# Binder design against a response regulator receiver protein

The target is a response regulator receiver protein from Acidocella, or possibly one domain of it.

Target sequence: MAESRPLVLVHSDEEPVGQALRFALALEGVEVGLCASGSALLARRDLSLAVCLVLRHAPPQLDGCALAALVRQAGVAARVLLLAPSLSPQMQAQARAAGVWLVLETPVQGDVLVETIVACVPGRRDYVESLKEQTG

Starting minibinder sequence: SEIEEIKRAALELLESVLEYIEEHGGDISPEEIERIRRQGEEMMRAYEASDNVSYEQLRFLLQFIRRVIRRYLKPGGEEIRRRYEEVERRLREA

Co-folded model of the target and the binder:
Amino acid sequence: MAESRPLVLVHSDEEPVGQALRFALALEGVEVGLCASGSALLARRDLSLAVCLVLRHAPPQLDGCALAALVRQAGVAARVLLLAPSLSPQMQAQARAAGVWLVLETPVQGDVLVETIVACVPGRRDYVESLKEQTG
Amino acid sequence: SEIEEIKRAALELLESVLEYIEEHGGDISPEEIERIRRQGEEMMRAYEASDNVSYEQLRFLLQFIRRVIRRYLKPGGEEIRRRYEEVERRLREA
């Protein structure tokens, strides 16, 4: 019986890194769509099916908070994970106002990224709370 | 260069890990094994085609190889584990 795999969309401009993440998530039963730009991500026909969106924030060239706000304006329910250069209170407030669920400081450890993404999958969300307690 | 040597070693290790999964992944469906193989090969091609892979990108790759080893490598796969540890040590010391 074919079961739909949860879909995650990843904004990545480093192809080796995106493919490595896609491979790792395949092992977790998660389907990944790699998007080279925010506009490519917004144009995806399956955008509303995604359970998690992984967005990059690298101002001034790349405004991940603005992209998150556009996603929210489109009515997409996916959890938004933002990869950002800092976790300052100002950065976190900006991300929260844009509808971001969680901000991770770059560079992100691969294990942390995979497990955070998996926790966005319905039915696996309790797993994140357990991991946060373990990795504290 | 040392980074290119480490990259080659990591990709050879990944290839061995993918072969291991095909041979010993009996509780993984054939469809999932094919998906894993295809995506692993895409990952290898992406790293091979990249002329300027950074140490951070290689550390990222190795973290995922580690996840595969931990998840699928059974007793008897000690050579793969030793090779992982060698590559990881070279990256750590670079």

Nothing here is measured in a lab: every structure, and the call on every effect, comes from computational prediction.

## Trial 1: F60L

F60, in the binder's third helix, lies against target V17, A20, G110 and L113. Relative to the starting design, F60L strengthens the predicted association and becomes the baseline. Leucine only grazes target V17, V108 and G110. Less contact does not explain a gain, though a smaller hydrophobic side chain may let the helix settle more comfortably.

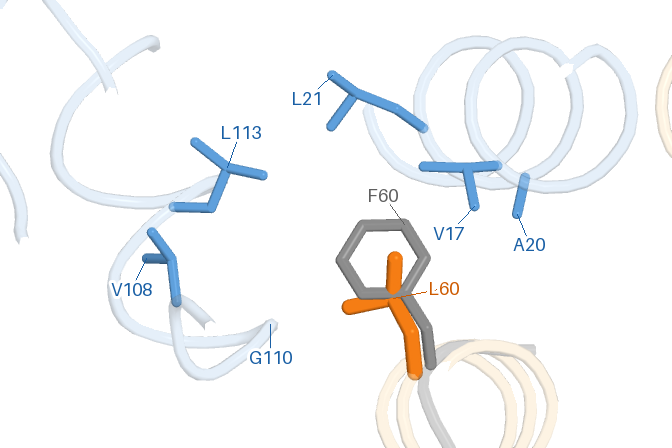
F60L near target V17, A20, G110 and L113, with the old side chain gray, the new one orange and target residues blue. Only one of the repeated predictions is pictured each time, with dashes for its possible hydrogen bonds; the text follows the consensus of the predictions, so the two can differ.

## Trial 2: Q39S

Binder Q39, in the second helix, rests on target F23. With Q39S, the binder is expected to bind more strongly, and the swap joins the baseline. Serine still touches F23, while binder I36 no longer does. A short side chain may leave the ring more room, but the contacts offer no clear cause.

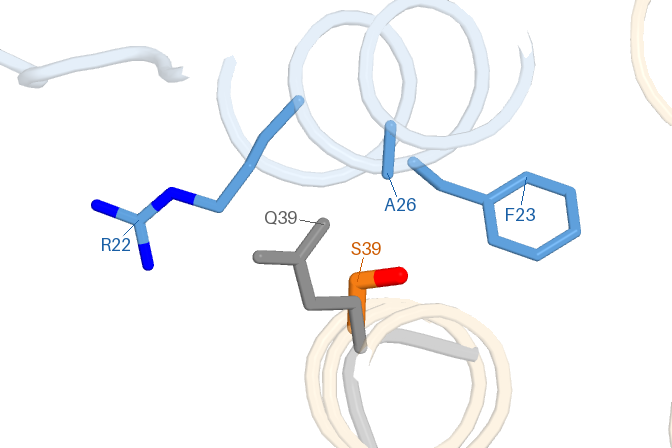
Q39S beside target R22, F23 and A26.

## Trial 3: F64W

F64, in the binder's third helix, nestles among target A20, L21, A24, G110 and V114. All told, the F64W variant is predicted to bind far more weakly and is dropped. The binder shifts, and tryptophan lies against target F23 and L27, hydrogen-bonding to the F23 backbone. The double ring is probably too large for the original pocket.

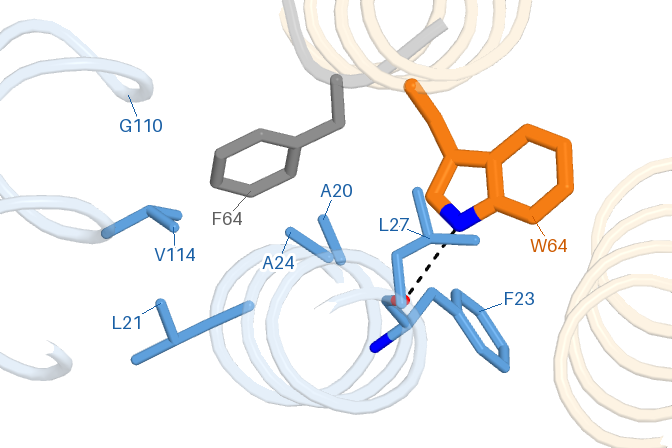
F64W with target A20, F23, A24, L27 and V114.

## Trial 4: L14V

Binder L14, in the first helix, touches target F23. Against the baseline, L14V roughly ties on predicted affinity, so leucine stays. Valine makes no steady contact with the target, suggesting that this touch contributes little.

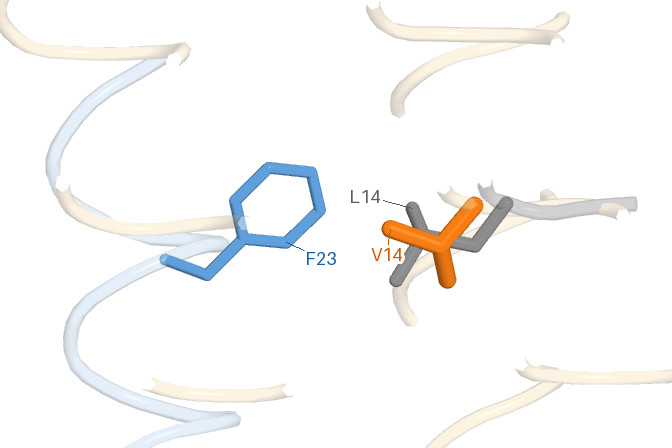
L14V near target F23.

## Trial 5: R67H

R67, in the binder's third helix, forms salt bridges with target E28, D111 and E115 and leans on V114. In silico, R67H looks like a major downgrade and is discarded. Histidine keeps the V114 contact and hydrogen-bonds to E28, but the salt bridges vanish. Shorter and mostly uncharged, it probably cannot serve this acidic cluster as arginine does.

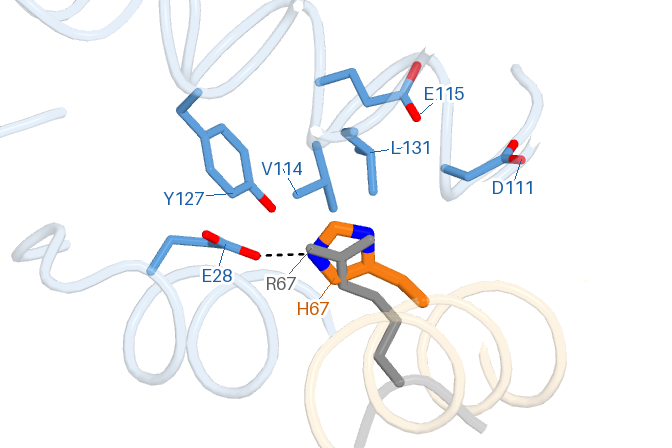
R67H among target E28, D111, V114 and E115.

## Trial 6: R66Y

Next door, binder R66 makes a salt bridge with target D111. Relative to the baseline, R66Y barely alters the predicted association, and arginine is retained. Tyrosine finds no lasting partner on the target. This bridge seems dispensable, perhaps because binder R67 also pairs with D111.

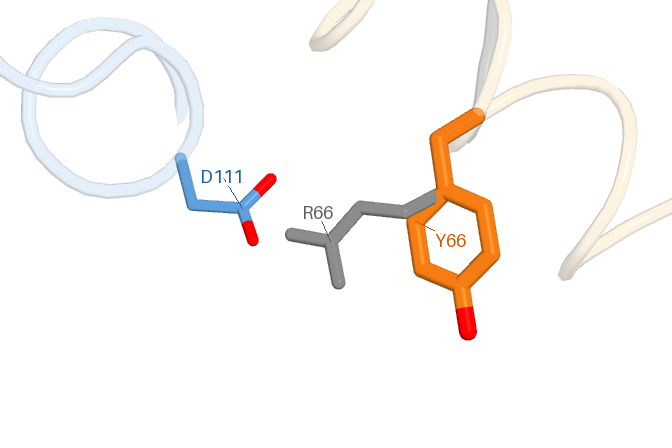
R66Y near target D111.

## Trial 7: Q57N

Binder Q57, in the third helix, hydrogen-bonds to target E14 and touches V17. With Q57N, the binder is expected to bind about as strongly, and the baseline stands. The shorter asparagine keeps V17 but loses the hydrogen bond, which is probably worth little where water can replace it.

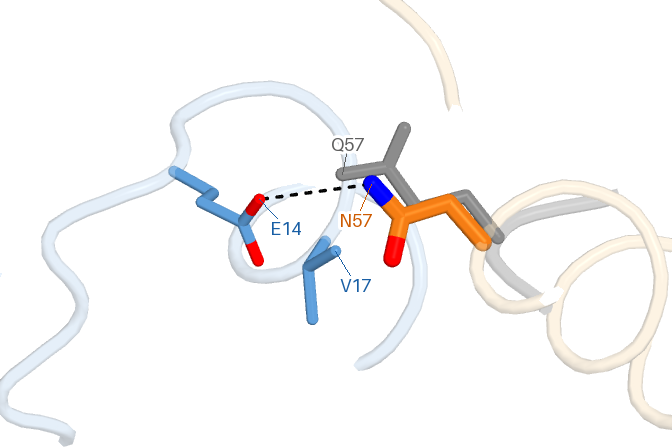
Q57N beside target E14 and V17.

## Trial 8: L60E

Binder L60 brushes target V17, V108 and G110. All told, the L60E variant is predicted to bind much more weakly and is set aside. Glutamate only skims V108 and G110, and binder E56 loses touch with target P107. Burying a charge against this nonpolar surface is probably costly, even where contact is light.

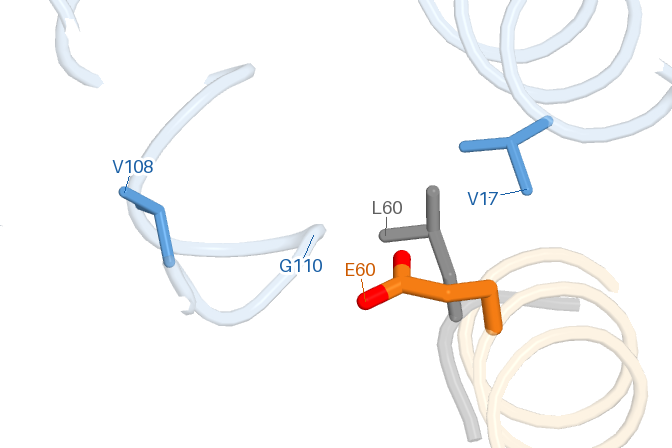
L60E near target V17, V108 and G110.

## Trial 9: A46H

A46, in the binder's second helix, sits against target E15 and Q19. Against the baseline, A46H loses heavily on predicted affinity, so alanine stays. Histidine touches target P16, Q19 and F23 and hydrogen-bonds to the P16 backbone, but the binder is displaced and its E42 no longer pairs with target R22. The helices probably approach too closely here to admit a ring.

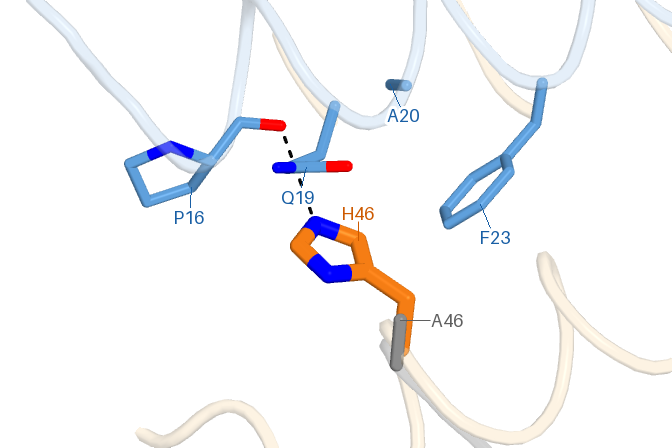
A46H with target P16, Q19, A20 and F23, the old binder overlaid on the new pose.

## Trial 10: L60F

This swap replaces binder L60, with its light touch on target V17, V108 and G110, by the original phenylalanine, now alongside S39. In silico, L60F looks like a downgrade, and leucine remains. The ring regains its contacts with target V17, A20, G110 and L113. As in the first trial, more contact does not mean a better prediction, possibly because the ring crowds the site.

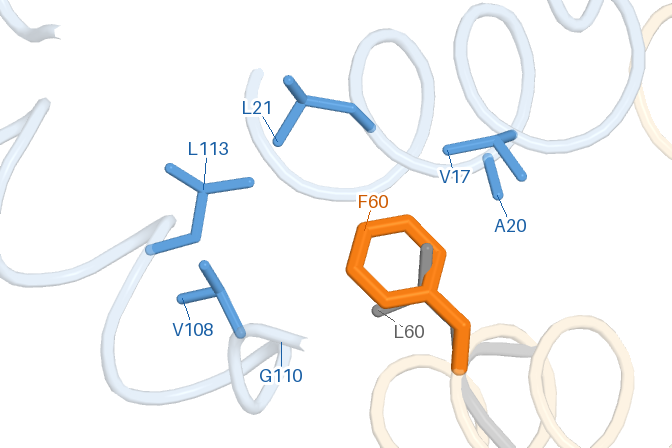
L60F among target V17, A20, G110 and L113.

## Trial 11: F64L

Binder F64 occupies the pocket lined by target A20, L21, A24, G110 and V114. Relative to the baseline, F64L weakens the predicted association and is not kept. Leucine reaches A20, A24 and G110 but misses L21 and V114. It appears to underfill a space that tryptophan overfills.

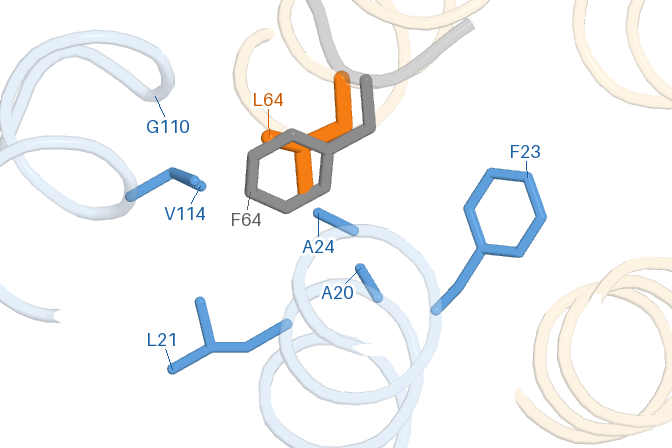
F64L with target A20, L21, A24, G110 and V114.

## Trial 12: E42M

Binder E42, in the second helix, forms a salt bridge with target R22. With E42M, the binder is expected to bind about as strongly, so glutamate stays. Methionine gives up the bridge and rests on target Q19. Either the new contact compensates or the bridge matters little.

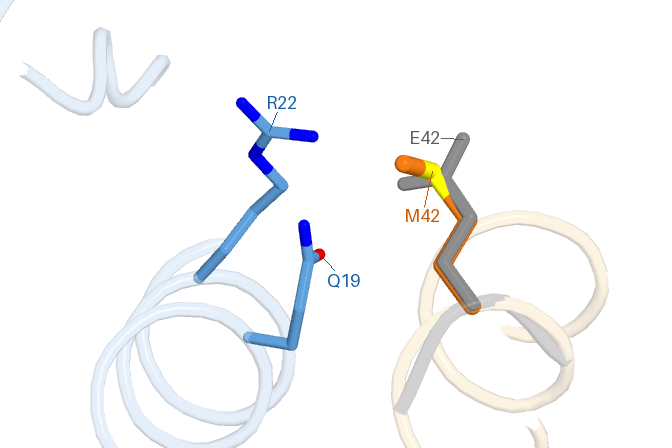
E42M near target Q19 and R22.

## Trial 13: F64Y

The ring of binder F64 contacts target A20, L21, A24, G110 and V114. All told, the F64Y variant is predicted to bind much the same, and phenylalanine is retained. Tyrosine touches the same residues. Together with the leucine and tryptophan results, this suggests that the pocket suits a single six-membered ring and tolerates an added hydroxyl.

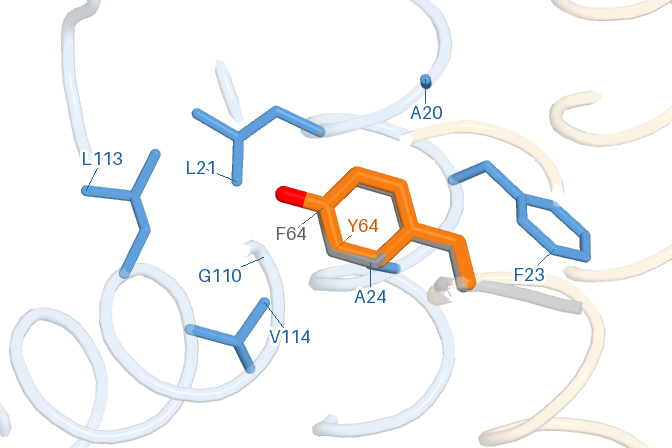
F64Y with target A20, L21, A24, G110 and V114.

## Trial 14: E42S

Binder E42, the partner of target R22, now becomes serine. Against the baseline, E42S essentially ties on predicted affinity and is not adopted. Serine loses the bridge and scarcely reaches target Q19. With so little to compensate, the likelier reading of both swaps here is that the bridge adds little.

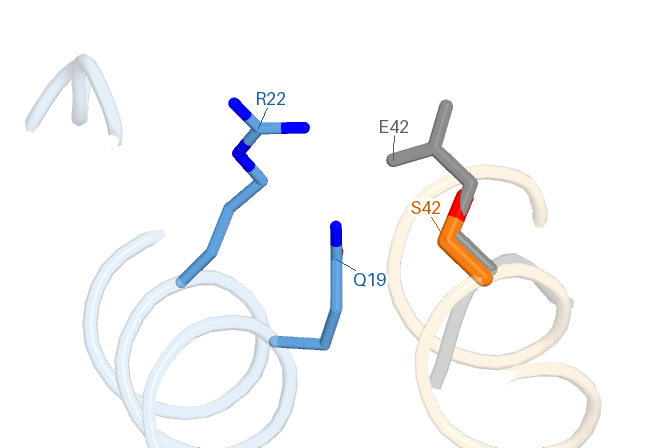
E42S near target Q19 and R22.

## Trial 15: Q63L

Binder Q63, in the third helix, hydrogen-bonds to target Q109 and the backbone of G110. In silico, Q63L looks like a steep downgrade, and glutamine stays. Leucine lies against target G110 and D111 but cannot form those bonds, and binder E56 and Q57 lose their links to target P107 and E14. Covering polar groups without pairing with them is the likely cost.

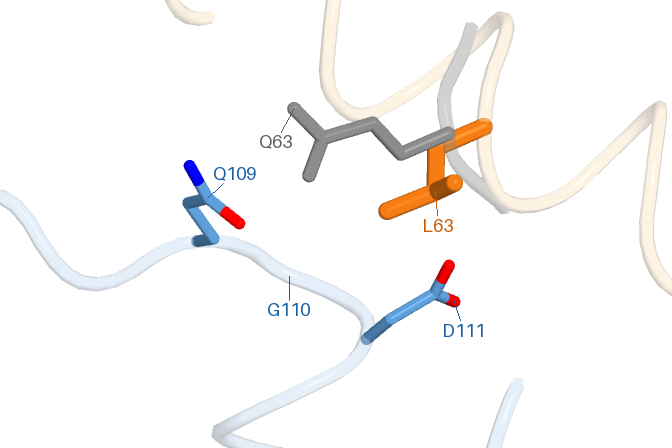
Q63L beside target Q109, G110 and D111.

## Trial 16: I36V

Binder I36, in the second helix, touches target L27. Relative to the baseline, I36V leaves the predicted association largely unchanged, so isoleucine remains. Valine still reaches L27, and binder R35 picks up contact with target A26, including a backbone hydrogen bond. Either branched hydrophobic side chain seems adequate.

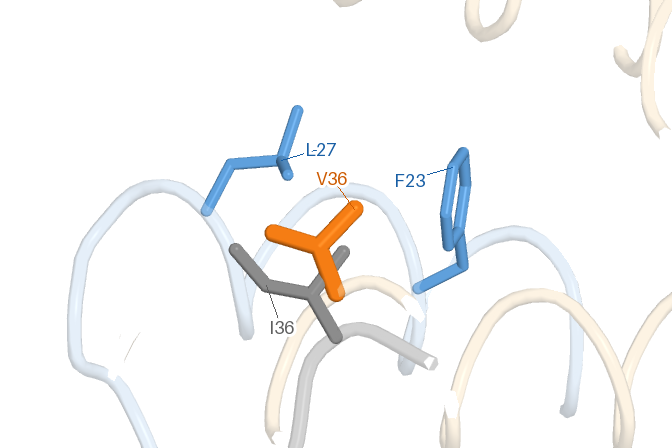
I36V near target F23 and L27.

## Trial 17: V68F

Binder V68, in the third helix, rests on target F23 and L27. With V68F, the binder is expected to bind more strongly, and the swap enters the baseline. Phenylalanine keeps both partners, while binder S39 gains contact with target R22 and binder L18 leaves target F23. The larger ring probably covers this hydrophobic patch more fully.

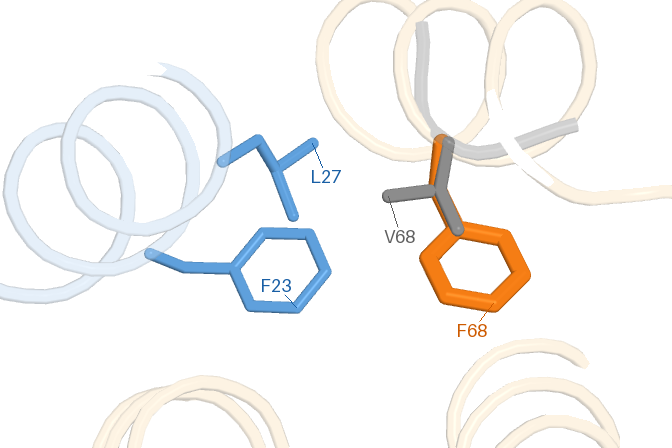
V68F against target F23 and L27.

## The final design: Q39S+F60L+V68F

The best design carries Q39S+F60L+V68F. It is predicted to bind far more strongly than the starting design, and its interface is modelled with confidence.

Final sequence: SEIEEIKRAALELLESVLEYIEEHGGDISPEEIERIRRSGEEMMRAYEASDNVSYEQLRLLLQFIRRFIRRYLKPGGEEIRRRYEEVERRLREA

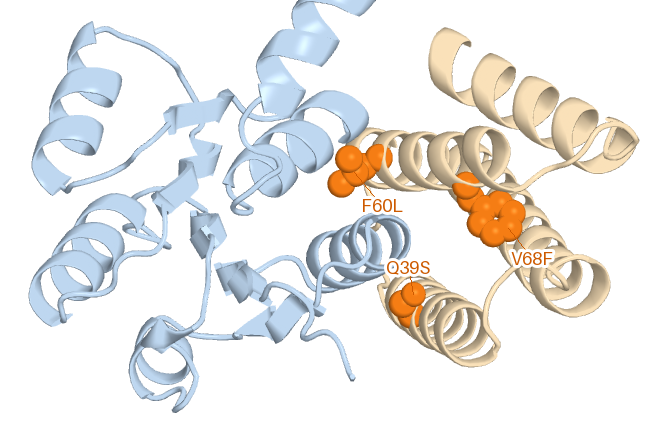
The final complex, with the target pale blue, the binder pale orange and the side chains that differ from the start as orange spheres.

## What this target wants from a binder

The predictions favor a hydrophobic center with carefully sized side chains, presented by the binder's second and third helices. Binder position 64 does best with phenylalanine or tyrosine in the pocket around target A20, L21, A24 and V114; leucine seems too small and tryptophan too large. Position 68 prefers phenylalanine to valine against target F23 and L27. Position 60 prefers leucine to phenylalanine, and glutamate should be avoided there. Along the binder's second helix, small residues are favored: serine over glutamine at 39, and alanine over histidine at 46.

Around that center, the predictions favor keeping binder R67 against target E28, D111 and E115, and binder Q63 hydrogen-bonded to the backbone of target G110. Histidine at 67 and leucine at 63 are both modelled as very costly. Binder positions 14, 36, 42, 57 and 66 tolerate the swaps tried, so a salt bridge or hydrogen bond in a model is not necessarily one the interface depends on.